# A nanobody against an acidic face of profilin

How does a protein grip a surface that water already suits so well? The site in question, on profilin from Caulochytrium protostelioides, is crowded with carboxylates, spread over a helix, neighboring strands and a loop. Among them lie a few basic side chains, a tyrosine and some valines. A binder that covers this surface strips water from charged groups and has to offer something in return.

The target sequence was: MNDLLNEGLLATKNIRHAAIVRRKDGAVKVMSPGNPFASKDFKMIEETFALADKTTPPTCGEPGFRFNDSKYTLVRCDDESIYAKNGKAGVVVTKTPQFYVAATYTTSMHASIAVEAVEKLSDYLRTKAAKSGS

The starting nanobody was: QVQLVESGGGLVQAGGSLRLSCAASGYTSGINWMGWYRQAPGKERELVAGIKTLGSSIYYADSVKGRFTISRDNAKNTVYLQMNSLKPEDTAVYYCAAMLYADLEKLYWGQGTQVTVSS

Predicted structure:
């Protein structure tokens, strides 16, 4: 788990903070050093995915997305992903059967690299769950 | 620049089937999402079906659920729309669309392919 976060996300140099969180209970399986991820962030993720099930295509602006003590505007969301931005900075959260993968990126980072890296890691986790007889 | 090439449109009788294809090329950022819109004469363009390139998120408009199936071949950066039990109301120009990771607020469009369902 720790190697996945380091090699898949932090090694891109385009992610400020990352966490892999168990959906069942919000337990943090691994996170970047100094990540301020807290229970309120887990609640925000859960509430936002609940709204995404009711709106398609995803809406922008309301409600906001508060994460890691910062406020973002939702750009898009669907049943598997949340994309939120504050200028060039942003947050991506992906959902797998067992985990959320969440990451932030700063204005000096490339959002496309960060977002794609998170999506690839989650797709890997979905593949591993299927092979283990999920 | 992203190029989207549609194929598979044509004329078919009601109750028949068609399969649309859309191949993407020329992208510098990865493709996040691909989908199909349609526009009938005098109507607004509407999203018919969409699929994420990573994961399993799929969308269908209510009017096509159970009749249309979207699928993807990531090795070819191609999406397909299998359209079964076609009705005259499905007559439209069908447009392939894509979103890149570089800009999740912008759609790139193909040129469209005509689908005509005769009664």
């Amino acid at each position: 788990m720790n190697d996945l976060l380091n090699e898949g996300l932090l090694a891109t140099k385009n992610i400020r903070h990352a966490a892999i969180v168990r959906r069942k209970d919000g337990a943090v399986k691994v996170m970047s050093p100094g990540n301020p991820f807290a229970s309120k962030d887990f609640k925000m993720i859960e509430e936002t995915f609940a709204l995404a099930d009711k709106t398609t295509p995803p809406t922008c602006g309301e409600p906001g997305f508060r994460f890691n003590d910062s406020k973002y505007t939702l750009v898009r969301c669907d049943d598997e992903s949340i994309y939120a931005k504050n200028g060039k900075a942003g947050v991506v959260v992906t959902k797998t059967p067992q985990f959320y993968v969440a990451a932030t990126y700063t204005t000096s980072m490339h959002a496309s690299i960060a977002v794609e890296a998170v999506e690839k890691l989650s797709d890997y986790l979905r593949t591993k769950a299927a092979k283990s007889g999920s | 620049q992203v190029q989207l090439v549609e194929s598979g449109g044509g004329l078919v009788q009601a109750g028949g089937s068609l399969r649309l294809s859309c191949a993407a090329s020329g992208y510098t950022s990865g493709i996040n999402w691909m989908g199909w819109y349609r526009q009938a004469p005098g109507k607004e363009r509407e999203l018919v079906a969409g699929i994420k390139t990573l994961g399993s998120s799929i969308y269908y408009a209510d009017s096509v659920k159970g009749r249309f199936t979207i699928s993807r071949d990531n090795a070819k950066n191609t999406v397909y729309l299998q359209m079964n039990s076609l009705k005259p109301e499905d007559t439209a120009v069908y447009y392939c669309a894509a979103m890149l990771y570089a800009d999740l607020e912008k759609l790139y469009w193909g040129q469209g392919t005509q689908v005509t369902v005769s009664s």

All structures and binding outcomes here were computed predictions, untested by experiment. Residues are numbered sequentially along each chain, without an antibody numbering scheme. Mutations were always in the binder, and each variant was built from and compared with the best design so far, called the reference.

## CDR2 and CDR3 along the helix

We begin in CDR2, with L54Y and S56T. Leu54 lay against Glu119, Lys120 and Asp123 of the target helix, while Ser56 made backbone and side-chain hydrogen bonds to target Glu80. Together the mutations were predicted to stabilize the complex, and this variant became the reference. Tyr54 kept the helix contacts and also reached target Glu116, adding packing and a hydrogen bond. Thr56 bonded as serine had. The longer reach of tyrosine seemed the likelier cause, although neither mutation was tried alone.

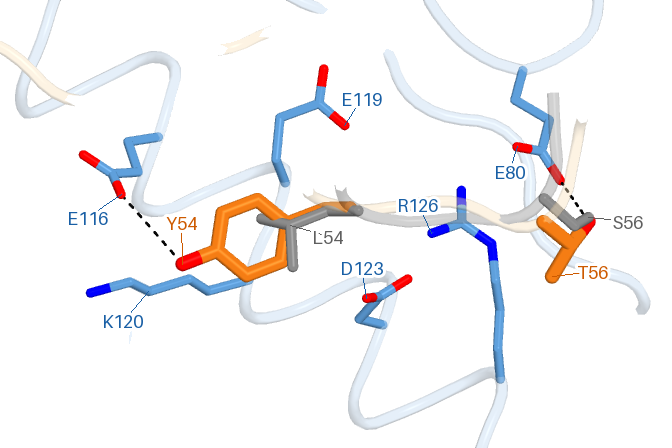
L54Y and S56T near target Glu80, Glu116, Glu119, Lys120 and Asp123, with old side chains in gray, new ones in orange and target residues in blue. Throughout, dashed lines are the polar contacts of just the one model drawn; the description keeps to bonds found in a majority of the models.

In CDR3, Y101E was paired with L104F. Tyr101 covered target Ser112, Val115, Glu116 and Glu119, and Leu104 rested on target Tyr83. The prediction was a destabilized complex, so the pair was dropped. Phe104 extended to target Val75 and Val115, but Glu101 lost touch with Glu119 and brought its negative charge close to Glu116. Repulsion and the missing ring may have outweighed the added packing.

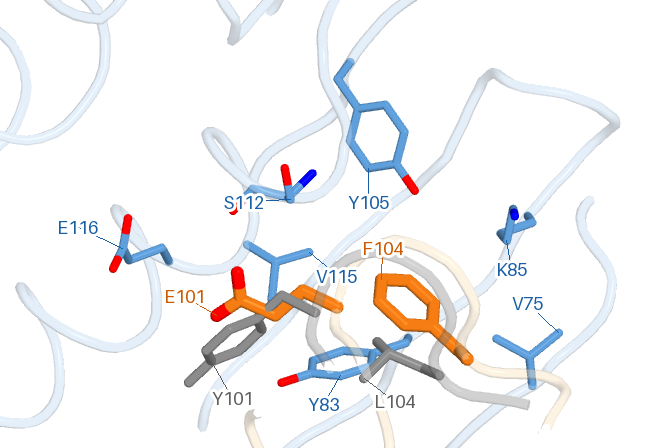
Y101E and L104F near target Val75, Tyr83, Ser112, Val115 and Glu116.

## The rim of the site and the patch around target Glu116

M99I altered a CDR3 methionine that touched target Pro57 and Arg76. On its own, it was predicted to stabilize the complex and was carried forward. Ile99 retained only the Pro57 contact in this model, while binder Tyr101 gained a hydrogen bond to target Glu119. A branched, less flexible side chain may have helped settle the loop, but its direct contacts did not explain the gain.

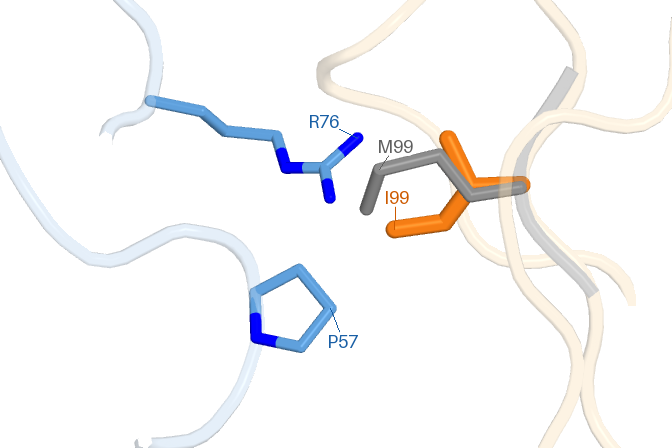
M99I beside target Pro57 and Arg76.

Y59F removed the hydroxyl from a CDR2 tyrosine that only grazed target Lys54. Predicted stability was essentially unchanged, and the reference kept tyrosine. Phe59 found no lasting partner on the target, suggesting that the hydroxyl had contributed little at this edge.

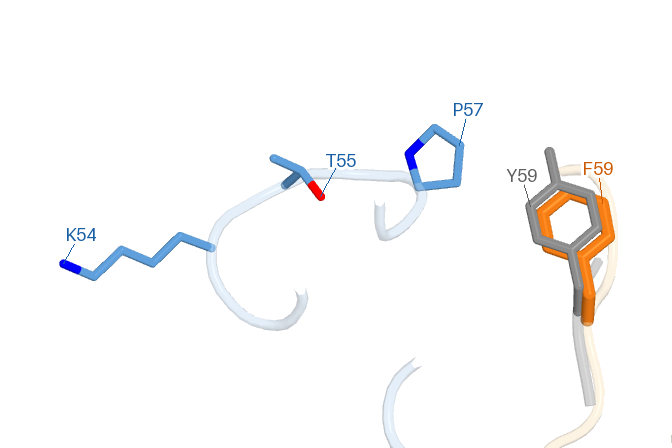
Y59F near target Lys54, Thr55 and Pro57.

Next came G30S in CDR1 with Y101F in CDR3. Gly30 had scarcely met target Glu116, whereas Tyr101 lay along the helix and hydrogen-bonded to target Glu119. The computed effect was stabilizing, and both mutations entered the reference. Ser30 formed a hydrogen bond to Glu116, Phe101 preserved the ring's packing, and binder Lys52 settled against target Asp78. The tyrosine's hydrogen bond therefore looked dispensable, though the gain could have come from either mutation.

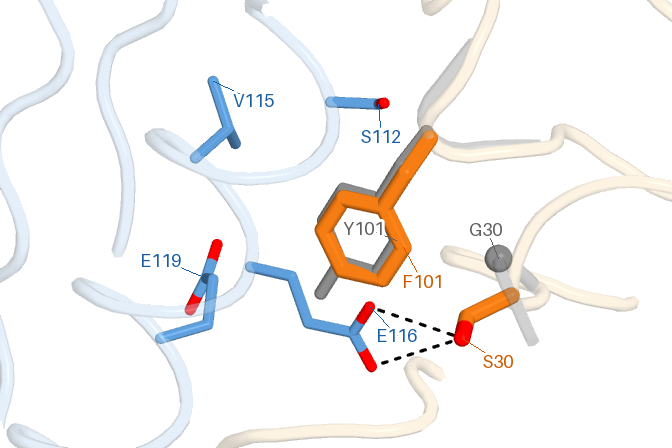
G30S and Y101F near target Ser112, Val115, Glu116 and Glu119.

## The acidic cluster between strand and helix

K52L and I99W were introduced together. Lys52, in CDR2, formed salt bridges with target Asp78 and Glu119 and a hydrogen bond to Ser81. Ile99 in this reference leaned on target Arg76. The variant was predicted to destabilize the complex severely and was discarded. Leu52 merely brushed target Arg76, Asp78 and Glu80, while Trp99 contacted Pro58 and Arg76. Losing a positive charge held between carboxylates was the probable cause, but the bulky tryptophan may have added to the cost.

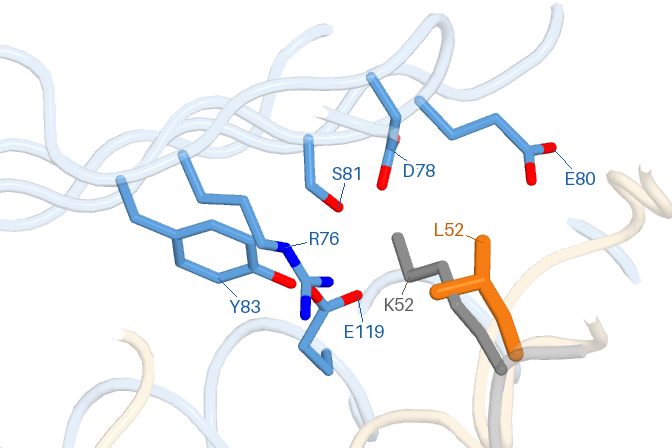
K52L among target Arg76, Asp78, Glu80, Ser81 and Glu119.

G55D placed a side chain on a CDR2 glycine whose backbone hydrogen-bonded to target Asp123. A large predicted destabilization followed, and glycine stayed. Asp55 lost that bond and sat close to the negative charges of target Asp78 and Glu80. Nearby, binder Ser57 lost its hydrogen bonds to Glu80, and binder Lys52 came near the positive target Arg76. A new backbone bond from binder Tyr54 to target Arg126 evidently did not compensate. Repulsion, perhaps with the loss of glycine's backbone freedom, seemed to have disturbed the loop.

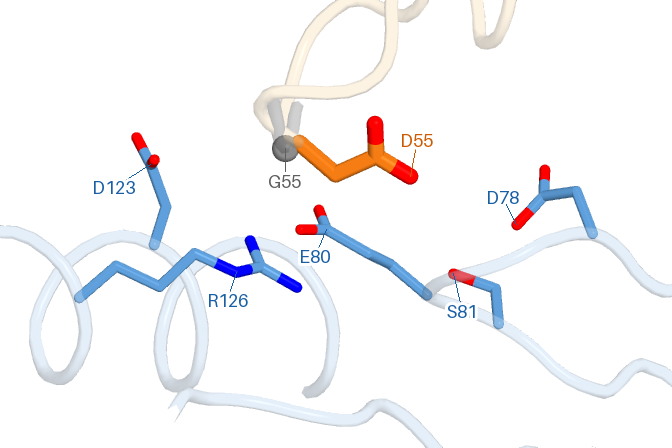
G55D near target Asp78, Glu80, Asp123 and Arg126.

Another variant combined W33Y with Y54N. Trp33, in CDR1, made only glancing contact with target Arg76, while Tyr54 spanned the target helix from Glu116 to Asp123. This pair was predicted to be strongly destabilizing and was not kept. Tyr33 remained marginal, and Asn54 held only Asp123, through packing and a hydrogen bond. Binder Gly55 and Thr56 also lost their backbone bonds to the target. The small amide probably could not replace the ring, and Trp33 may have had a supporting role within the binder.

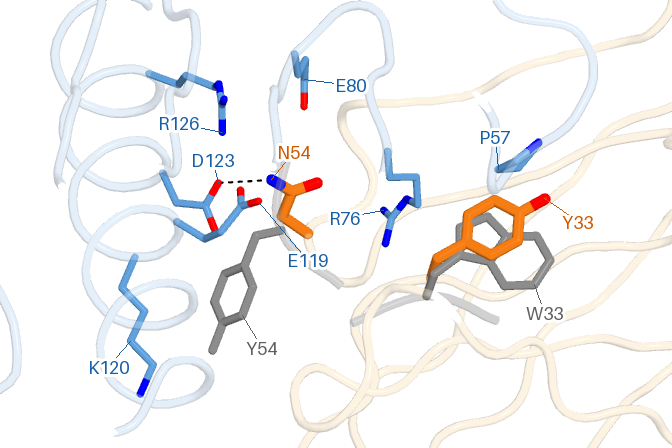
W33Y and Y54N near target Arg76, Glu119, Lys120 and Asp123.

## CDR3 across the helix and strands

F101L and L104Y moved the aromatic ring from one CDR3 position to another. Phe101 had covered the target helix from Ser112 to Glu119, and Leu104 had touched target Tyr83. The exchange was predicted to destabilize the complex, leaving the reference in place. Tyr104 added packing with target Val75 and Lys85, a hydrogen bond to target Tyr105 and a backbone bond to Arg76. However, Leu101 no longer reached Glu119, and binder Asn32 lost its bond to Arg76. As with Y101E, new contacts at position 104 may have failed to repay the loss of a ring at 101, or the larger residue at 104 may itself have fitted poorly.

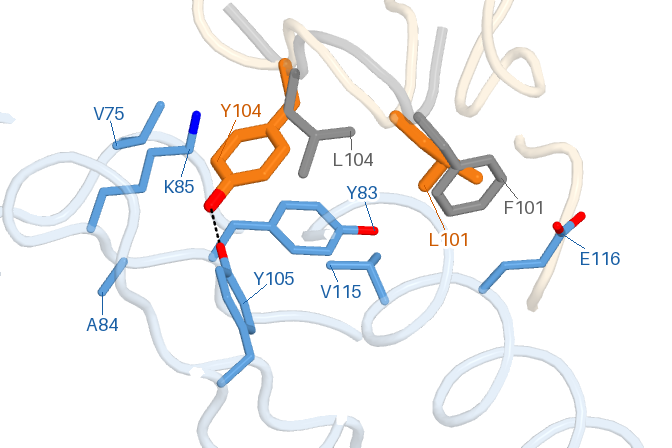
F101L and L104Y near target Val75, Tyr83, Lys85, Tyr105, Val115 and Glu116.

## The acidic loop and its surroundings

S57F replaced a CDR2 serine that hydrogen-bonded to target Asp79 and Glu80, with a backbone bond to Glu80 as well. The modelled complex was about as stable as before, so serine was retained. Phe57 kept the backbone bond and lay across target Asp78, Asp79 and Glu80. Packing apparently made up for the lost side-chain bonds.

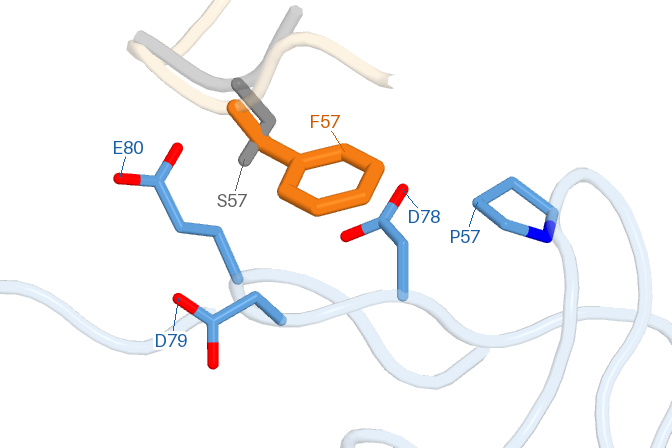
S57F beside target Asp78, Asp79 and Glu80.

S30G and Y54N changed binder residues that both hydrogen-bonded to target Glu116, with Tyr54 also lying along the helix. Destabilization was predicted, and neither mutation was adopted. Gly30 hardly reached Glu116, while Asn54 touched target Glu119 and Asp123 and bonded to the latter. Binder Ser57 also lost a hydrogen bond to target Glu80. Letting go of Glu116 was a plausible cause. The penalty was smaller than when Y54N accompanied W33Y, hinting that the tryptophan mattered, although Y54N was never isolated.

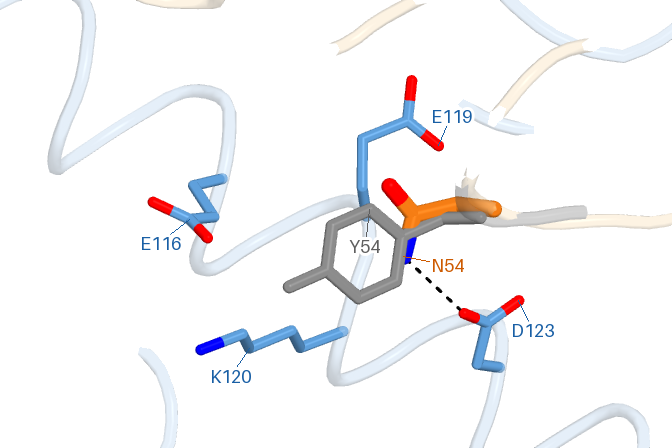
Y54N beside target Glu116, Glu119, Lys120 and Asp123.

T56R and S57N altered neighbors in CDR2, both hydrogen-bonded to target Glu80, and Ser57 to Asp79 too. The prediction showed no clear change in stability, and the reference stood. Arg56 traded its side-chain bond to Glu80 for a salt bridge with target Asp123, contact with Arg126 and a hydrogen bond to Thr127. Asn57 still bonded to Asp79, the backbone bonds survived, and binder Lys52 gained a salt bridge with Glu80. The new polar contacts may only have covered the cost of dehydrating and ordering an arginine.

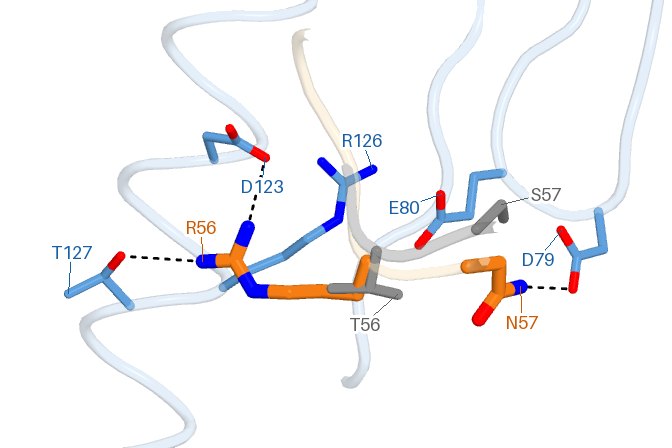
T56R and S57N near target Asp79, Glu80, Asp123, Arg126 and Thr127.

T56Y changed that threonine alone, again at its contact with target Glu80. It was predicted neither to stabilize nor to destabilize the complex appreciably, and was not carried forward. Tyr56 kept the backbone bond, gave up the side-chain bond and leaned on target Arg126. Every residue tried here preserved the backbone bond, which may explain the position's tolerance.

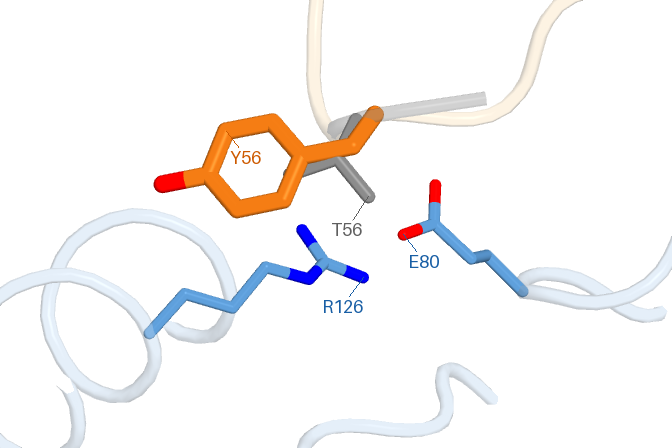
T56Y near target Glu80 and Arg126.

S57P came with L104I, affecting the serine bonded to target Asp79 and Glu80 and the leucine on target Tyr83. The combination was predicted to destabilize the complex and was set aside. Ile104 stayed on Tyr83 and added a backbone bond to target Arg76, but Pro57 made no persistent contact. Proline lacks an amide hydrogen and restricts the backbone, so it probably broke an attachment that phenylalanine and asparagine had preserved. A cost from isoleucine could not be excluded.

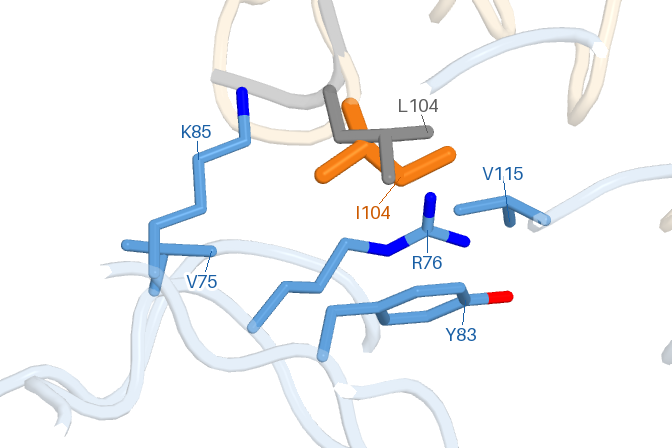
L104I near target Val75, Arg76 and Tyr83.

G55S and Y59L changed the glycine bonded to target Asp123 and a tyrosine that, in this reference, rested on target Thr55. The computed result was a less stable complex, and both were rejected. Leu59 touched target Lys54 and Thr55. Ser55 bonded to target Glu80 instead of Asp123, while binder Thr56 and Ser57 each lost a bond to Glu80. The resemblance to G55D suggested that even a small, neutral side chain could upset this turn, though Y59L may have contributed.

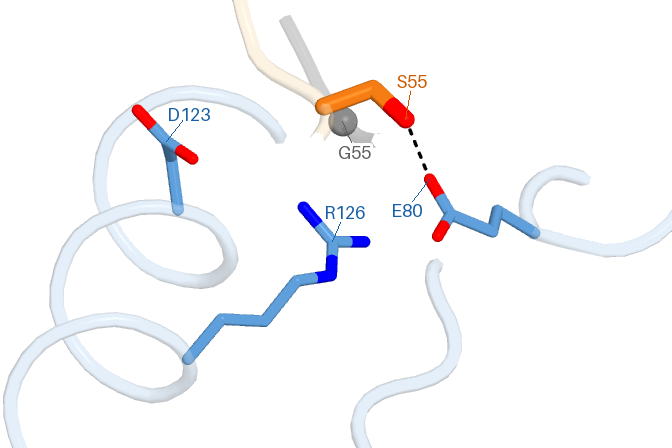
G55S near target Glu80, Asp123 and Arg126.

## The whole interface

The best design carried G30S, L54Y, S56T, M99I and Y101F. Its interface was modelled with confidence, and its complex was predicted to be far more stable than the starting one.

Its sequence was: QVQLVESGGGLVQAGGSLRLSCAASGYTSSINWMGWYRQAPGKERELVAGIKTYGTSIYYADSVKGRFTISRDNAKNTVYLQMNSLKPEDTAVYYCAAILFADLEKLYWGQGTQVTVSS

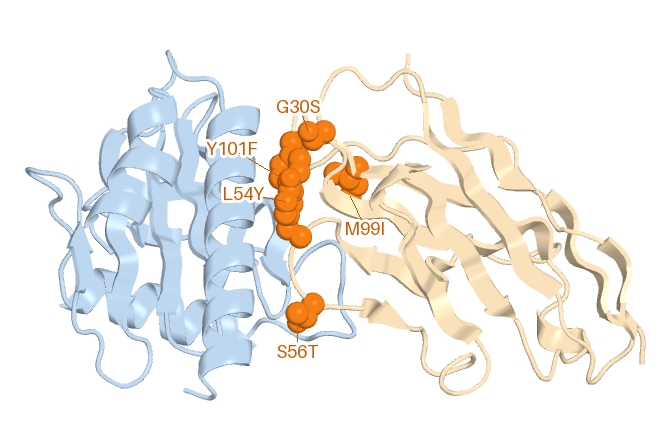
The final complex, with the target in pale blue, the binder in pale orange and side chains that differ from the start as orange spheres.

What, then, did this target want? The predictions favored a lysine at binder position 52, bridging target Asp78 and Glu119, and aromatic rings against the helix, with tyrosine at 54 and phenylalanine at 101. In the favored design, the hydroxyls of binder Ser30 and Tyr54 met target Glu116, isoleucine replaced methionine at 99, and Leu104 covered target Tyr83. Along the acidic loop, the predictions favored glycine at binder position 55 and intact backbone bonds at 56 and 57, where side chains could vary widely.

They argued against adding carboxylates beside the target's own, removing the charge at binder position 52, giving up the rings at 54 or 101, or putting proline at 57, although much of that evidence came from paired mutations. Extra contacts brought no predicted benefit when these central ones were lost.